# Shaping a minibinder against shikimate kinase

The starting design is a 93-residue minibinder that lays its strands and loops across helices and loops of shikimate kinase from Actinomycetota.

Target sequence: MSKAKLQHVTLVGHMGSGKSTIGPLLGSLMDFGHVDLDVVIANRAGRSIGVIFEEKGEKVFRDLEEQALKSKISSLDPLVISTGGGIVERTSNRKLLKEESLVVWLRADIEALVKRVSRHSLRPLLKGKDPLEVLTQLDEERASLYEDLADIEIDTSNMKPSNVSELLFDSLKSHLGVENE

Starting binder: GRKLLAFKPEPVDPDSAYVAVYIYLDLQGDDELAERLYDFIERYMKEEGKELLHRGAETFFPDEDSEARVWAPIRREDLPEFRKRVEEFVEEQ

Co-folded model of the target and the binder:
């Protein structure tokens, strides 16, 4: 019963790595639904991610993030799940990702990450700060966590979103044993 | 060619009044197009008296062929008009 089901695919990596851009494209290619956990969190809370951080703090945000992950990764239908960069902070999340999904690490050079984010981004960790400094620090803290989790790693530094999604789809077909055409 | 590659609404939760709309752009050398659409969405939501819960944009610059994505949660009932306004905005660029 459970082991024969198609796995969820989760996208992890830093902000700007393409999780939210690649996710919907990949979902279309795989004929999976797609969800972005930050959108789920904001929608359920009725508030932006930035407001949640400012008013309730990071701990409350991480609680909501864990709840959103549990909710979506429990779906009986397979999903592509785009996650926030901090999803890996909690051991409980890392365990769920590892056990209940095929984990894809979308990575990119820090310079590429900086170029990809909008200056109007509502990303709490960037508010009022130098993106290069923030992303460098986050990489020092998180890169090994992404690496340890990943079943597949894709360097997106110099790739178009469509090319990333197609390359990833081909890799996933091989990994999941999807029929040849 | 057209700069609007795709307009992809996706459910957030089964009972939500909102969908997440992902708008994909072929920049064709217009490096500021994604930022202008990002700003347009904010102005549109303000003009309609609606709260913008979350929004983002990313621009990919692999050498000479740049693509971008702008996204926002939009109420299901607003989706037809929002699509029309986005299509008009991008076409005018």
């Amino acid at each position: 019963m459970s082991k024969a089901k198609l796995q969820h695919v989760t996208l992890v990596g830093h902000m700007g790595s393409g999780k939210s851009t690649i996710g919907p494209l990949l979902g279309s290619l795989m004929d999976f639904g797609h969800v972005d956990l930050d959108v789920v969190i904001a929608n359920r809370a009725g508030r932006s991610i930035g407001v949640i951080f400012e008013e309730k703090g990071e701990k409350v945000f991480r609680d909501l993030e864990e709840q959103a992950l549990k909710s979506k990764i429990s779906s009986l239908d397979p999903l592509v799940i785009s996650t926030g960069g901090g999803i890996v902070e909690r051991t409980s999340n890392r365990k769920l990702l590892k056990e209940e999904s095929l984990v894809v690490w979308l990575r990119a050079d820090i310079e590429a990450l900086v170029k990809r984010v909008s200056r109007h981004s509502l990303r709490p960790l960037l508010k009022g700060k130098d993106p290069l400094e923030v992303l460098t620090q986050l990489d020092e803290e998180r890169a090994s966590l992404y690496e340890d989790l990943a079943d597949i790693e894709i360097d997106t530094s110099n790739m178009k979103p469509s090319n990333v999604s197609e390359l990833l789809f081909d890799s996933l077909k091989s990994h999941l044993g999807v029929e040849n055409e | 060619g057209r700069k609007l590659l795709a307009f992809k609404p996706e459910p957030v939760d089964p009972d939500s009044a909102y969908v997440a709309v992902y708008i994909y752009l072929d920049l064709q050398g217009d490096d500021e197009l994604a930022e202008r659409l990002y700003d347009f969405i904010e102005r549109y939501m303000k003009e309609e008296g609606k709260e913008l819960l979350h929004r983002g944009a990313e621009t990919f610059f692999p050498d000479e062929d740049s693509e971008a994505r702008v996204w926002a949660p939009i109420r299901r009932e607003d989706l037809p008009e929002f699509r029309k306004r986005v299509e008009e905005f991008v076409e005018e660029q």

The binder's Y22, Y24, E58, F60 and R69 gather around the target helix carrying T21 and P24. One binder loop reaches target N43, R44 and K72, while another rests on target M159 and K160. All structures and binding effects here are computed, not measured, and may be mistaken. Each variant is compared with the parent sequence, meaning the best design so far.

## The loops and the first strand

The first swap is P to Q at position 62, where the loop proline rests on target M159 and K160. Predicted affinity holds about level, and the parent sequence stays. Glutamine hydrogen-bonds to the backbone of target N158 and M159 but gives up K160, perhaps an even trade.

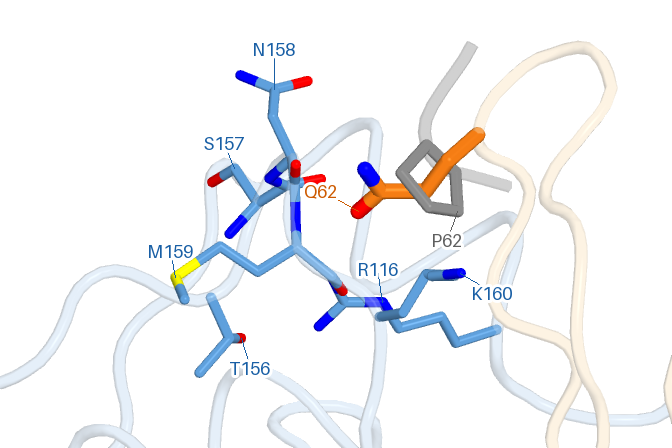
P to Q at position 62 near target N158, M159 and K160, with the old side chain gray, the new one orange and target residues blue. In every panel, a dashed line is a polar contact in that particular model; the text follows the consensus of the predictions, so the two can differ.

Binder E10, on the first strand, lies against target P24 and hydrogen-bonds to target H34. With E to K at position 10, the variant underperforms badly in silico. Lysine only grazes those residues, and binder K8 loses its bond to target S28. The missing hydrogen bond to the histidine is a likely cause.

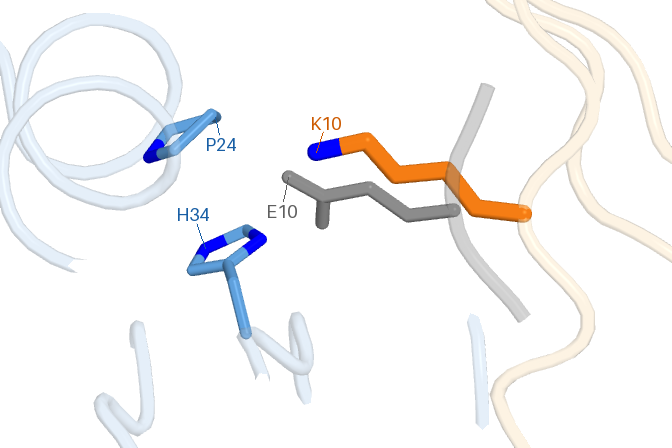
E to K at position 10, with target P24 and H34.

Next comes S to T at position 16, a loop site hydrogen-bonded to target N43. Predicted affinity decreases sharply. Threonine keeps a hydroxyl yet hardly reaches the asparagine, so its extra methyl may prevent the geometry that the bond needs.

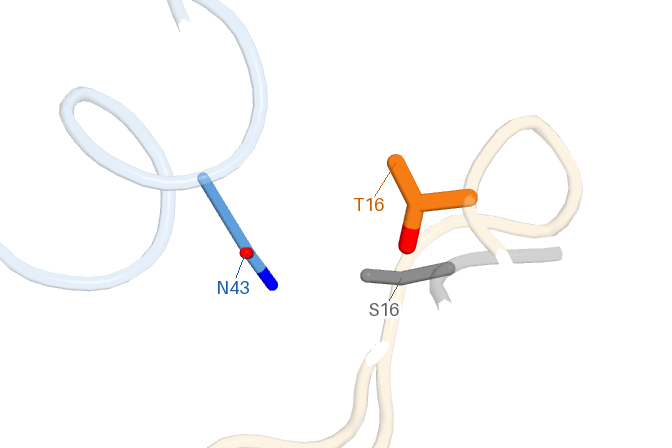
S to T at position 16, with target N43.

## The face of the sheet

On the third strand, A to R at position 57 replaces a residue that just brushes target S118. By the model, this variant is less likely to bind. Arginine finds no stable partner, while binder V12 loses target V39 and binder Y38 loses target H120. A long, charged side chain here may disturb how the binder sits.

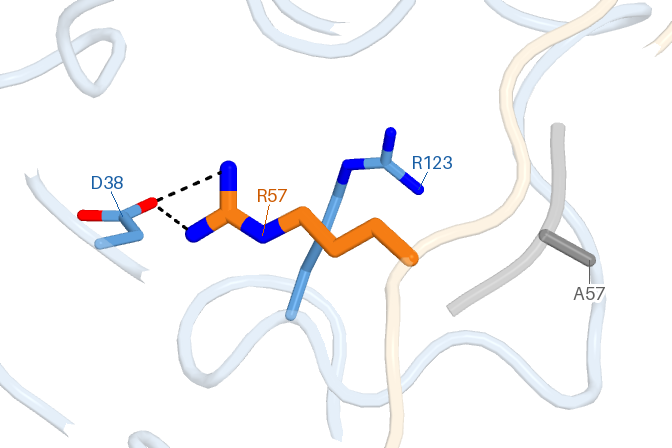
A to R at position 57 near target D38 and R123, with the old binder laid onto the new pose.

The fourth-strand proline replaced in P to L at position 73 has no lasting contact with the target. This variant outperforms in silico and becomes the parent sequence. Leucine settles against target V39, A42 and N43, and binder D13 gains a hydrogen bond to that asparagine. Covering this partly hydrophobic helix face probably outweighs the contacts lost elsewhere.

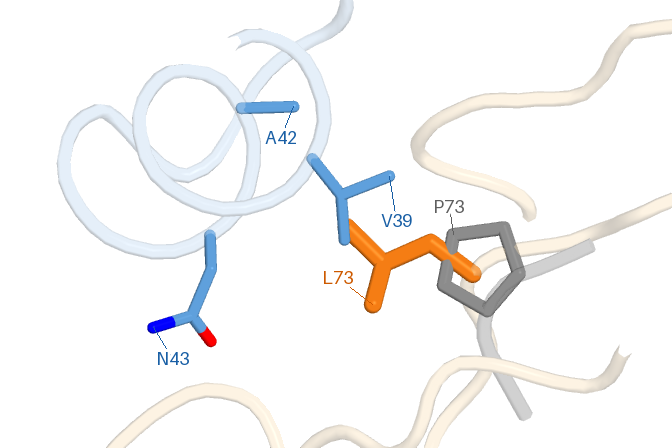
P to L at position 73, with target V39, A42 and N43.

One variant pairs A to L at position 20 with R to K at position 69. The alanine skims target V39, and the arginine leans on target T21. Predicted affinity decreases, so neither swap is kept. Leucine meets target V39 and lysine bonds to the backbone of target S20 and T21, but binder E10 lets go of target H34. That loss may be the cost, though neither swap can be singled out.

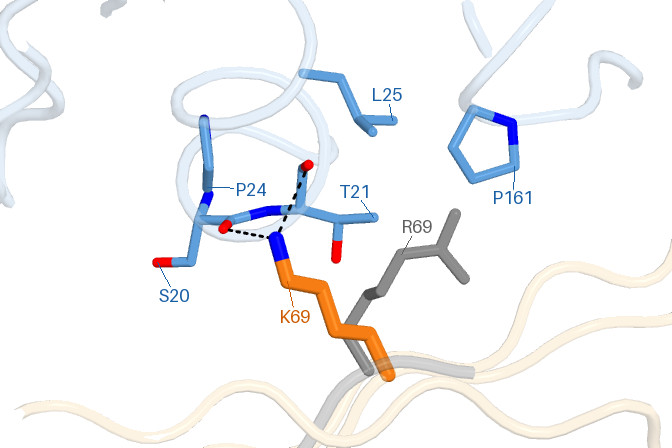
R to K at position 69, with target S20, T21 and P24.

Y to F at position 18 comes with A to G at position 57. The tyrosine lightly touches target N43, as the alanine now does target R116 and R123. The model sees little difference, and the parent sequence stands. Both replacements make only glancing contact, suggesting that neither the hydroxyl nor the methyl adds much.

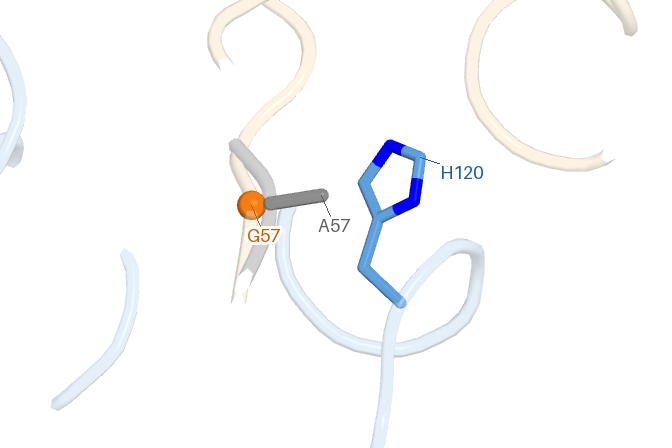
A to G at position 57, with target H120.

## The loops facing target K72 and K160

Binder D13 forms salt bridges with target R44 and K72 and a hydrogen bond with target N43. After D to W at position 13, the design is far less likely to bind, by the model. Tryptophan merely lies against target R44, and binder V12 and S16 lose their hydrogen bonds too. A bulky, neutral ring seems to unravel the loop's polar network.

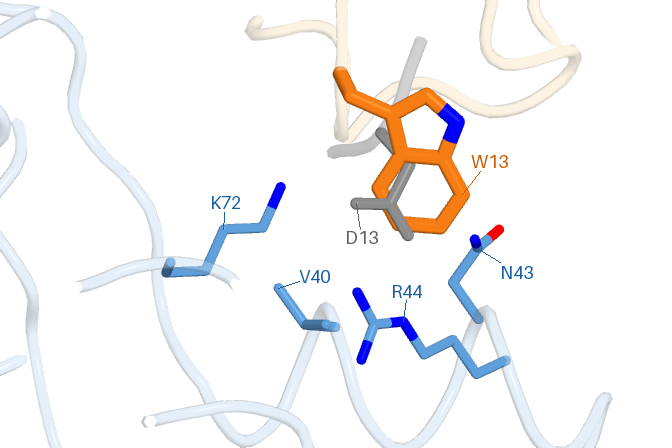
D to W at position 13, with target N43, R44 and K72.

In the other loop, P to V at position 62 accompanies D to G at position 65. Both old residues touch target K160, the aspartate through a salt bridge. Predicted affinity increases, and both swaps enter the parent sequence. Valine covers target M159 and K160, glycine gives up the bridge, and binder F61 reaches target K115. The loop may now seat more comfortably, but the credit belongs to the pair.

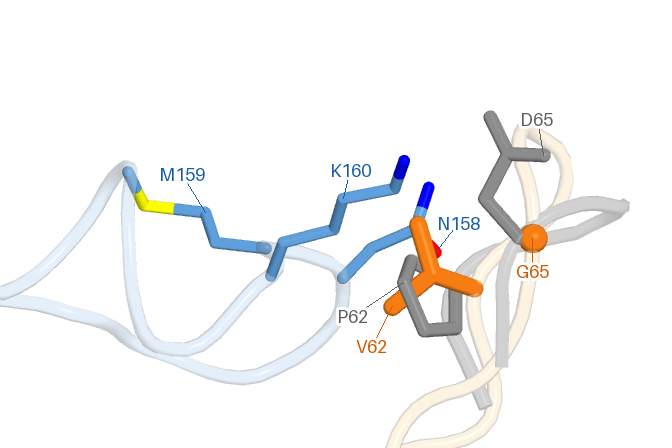
P to V at position 62 and D to G at position 65, with target N158, M159 and K160.

## The fourth strand and its surroundings

R to A at position 69 trims a side chain resting on target T21 and P161. The variant outperforms in silico and is carried forward. Alanine still touches target T21, and binder Y24 now presses against that threonine too. A small residue may let the sheet fit the helix more closely.

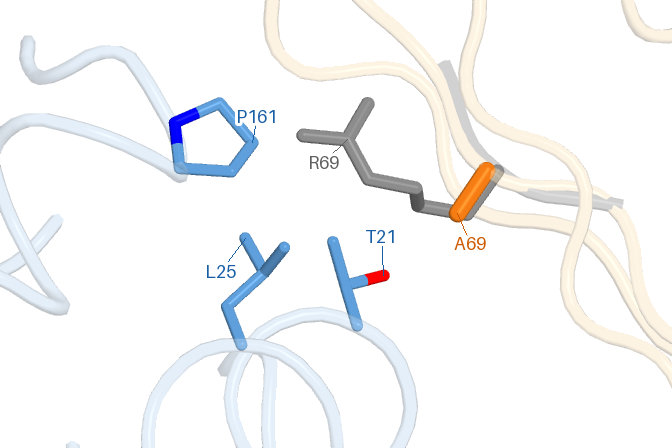
R to A at position 69, with target T21, L25 and P161.

D to E at position 13 lengthens the acid bridging target R44 and K72, while W to T at position 71 removes a ring lying on target S20. Predicted affinity barely moves, and neither swap is adopted. Glutamate preserves the salt bridges and the bond to target N43, whereas threonine makes no lasting contact. Charge thus appears more important than exact length at position 13.

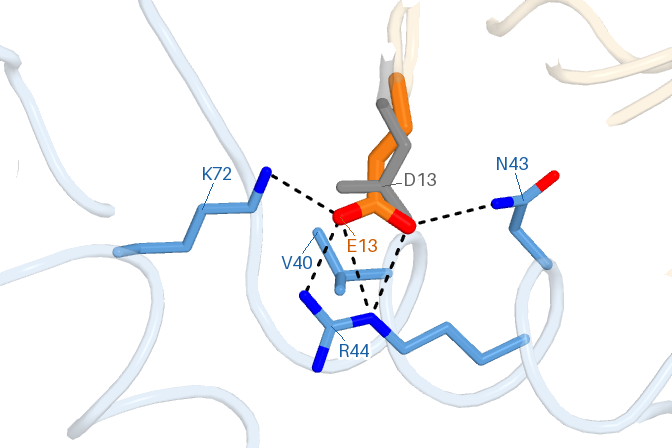
D to E at position 13, with target N43, R44 and K72.

## The target surface around H120

On the binder's first helix, Y to F at position 38 alters a ring that meets target H120. The result is a tie in silico, so tyrosine stays. Phenylalanine keeps that contact and adds target L122, suggesting that the hydroxyl is dispensable.

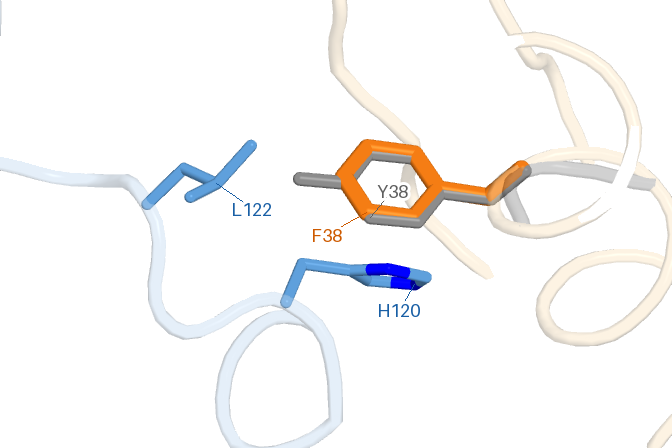
Y to F at position 38, with target H120 and L122.

Binder T59 scarcely reaches target R116. With T to W at position 59, binding is about as likely, by the model, and the parent sequence is unchanged. Tryptophan lies on target R119 and H120 and makes a backbone hydrogen bond to target R116. Contacts lost by binder E58 and F60 may cancel those gains.

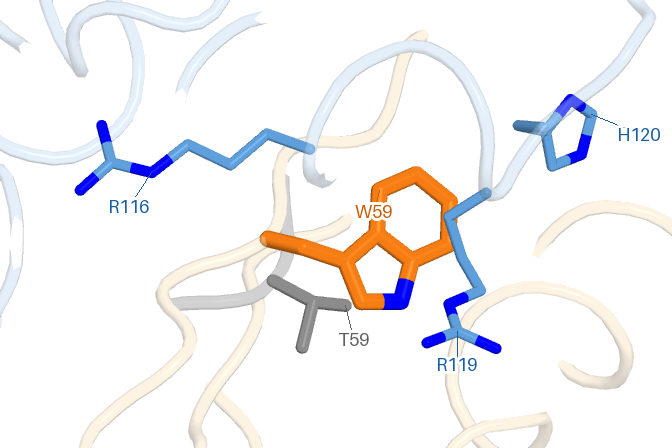
T to W at position 59, with target R116, R119 and H120.

## Glutamates across the interface

E to Q at position 10 changes the residue hydrogen-bonded to target H34. Predicted affinity is about the same, and glutamate is retained. Glutamine keeps the bond and also reaches the histidine's backbone. Set beside the lysine variant, this suggests that hydrogen bonding matters more here than negative charge.

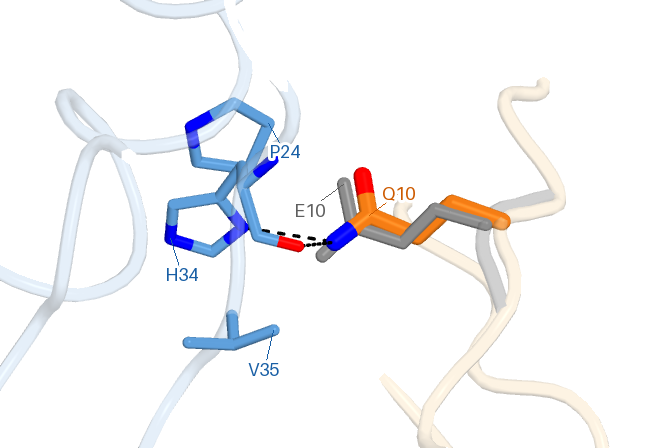
E to Q at position 10, with target P24, H34 and V35.

The helix residue shortened by E to D at position 32 only brushes target R119. The variant matches the parent sequence in silico without replacing it. Aspartate is just as peripheral, which probably explains the indifference.

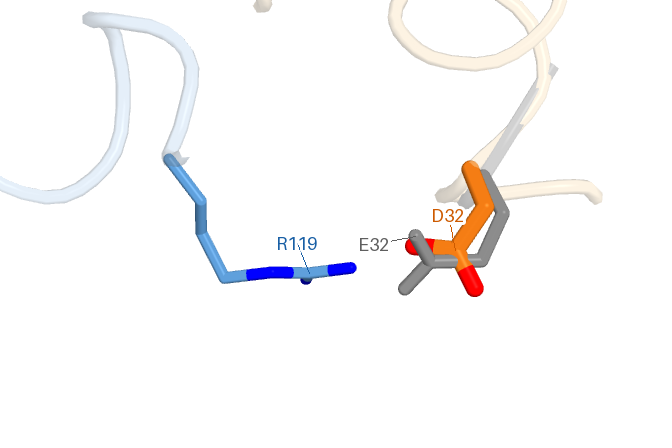
E to D at position 32, with target R119.

E to R at position 67 reverses a charge lying against target K160 and P161. Predicted affinity stays roughly flat, and the swap is left behind. Arginine keeps both contacts but puts a positive charge near the lysine. The contacts do not explain why this is tolerated.

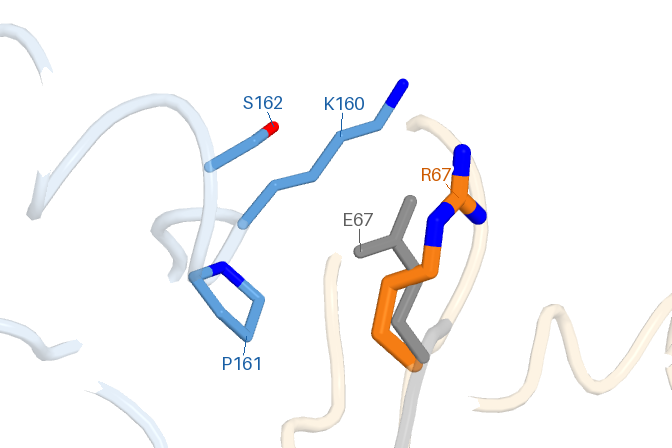
E to R at position 67, with target K160, P161 and S162.

Y to T at position 38 is combined with E to Q at position 58. The tyrosine touches target H120, while the glutamate hydrogen-bonds to target G16 and T21 and forms a salt bridge with target R123. By the model, binding is about equally likely, so neither swap is kept. Threonine loses contact, and glutamine drops the bridge but still bonds to target T21 and touches target G16 and R116. A new contact between binder R55 and target L122 may help compensate.

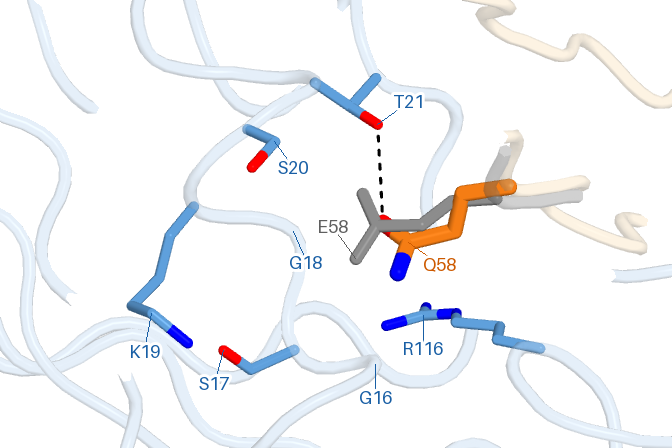
E to Q at position 58, with target G16, T21 and R116.

## The whole interface

The best design carries P to L at position 73, P to V at position 62, D to G at position 65 and R to A at position 69. It far outperforms the start in silico, and its interface is predicted with confidence.

Final binder: GRKLLAFKPEPVDPDSAYVAVYIYLDLQGDDELAERLYDFIERYMKEEGKELLHRGAETFFVDEGSEAAVWALIRREDLPEFRKRVEEFVEEQ

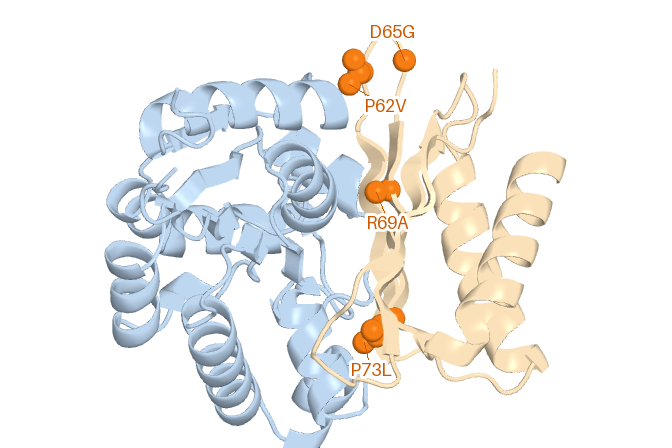
The final complex, with the target pale blue, the binder pale orange and side chains that differ from the start as orange spheres.

The predictions favor a binder with firm polar anchors: a hydrogen-bonding E or Q at position 10 for target H34, an acid at 13 for target R44 and K72, and serine at 16 for target N43. They also favor a hydrophobic leucine at 73 against target V39 and A42, a small alanine at 69 beside target T21, and valine at 62 paired with glycine at 65 near target K160. Binder V12, Y22, Y24 and F60 supply further modelled packing, though no variant tests them.

The choices to avoid, by the model, are lysine at 10, tryptophan at 13, threonine at 16, arginine at 57, and leucine at 20 combined with lysine at 69. Extra contacts around target H120 bring no clear predicted gain, so the priority is a snug fit that leaves the polar anchors intact.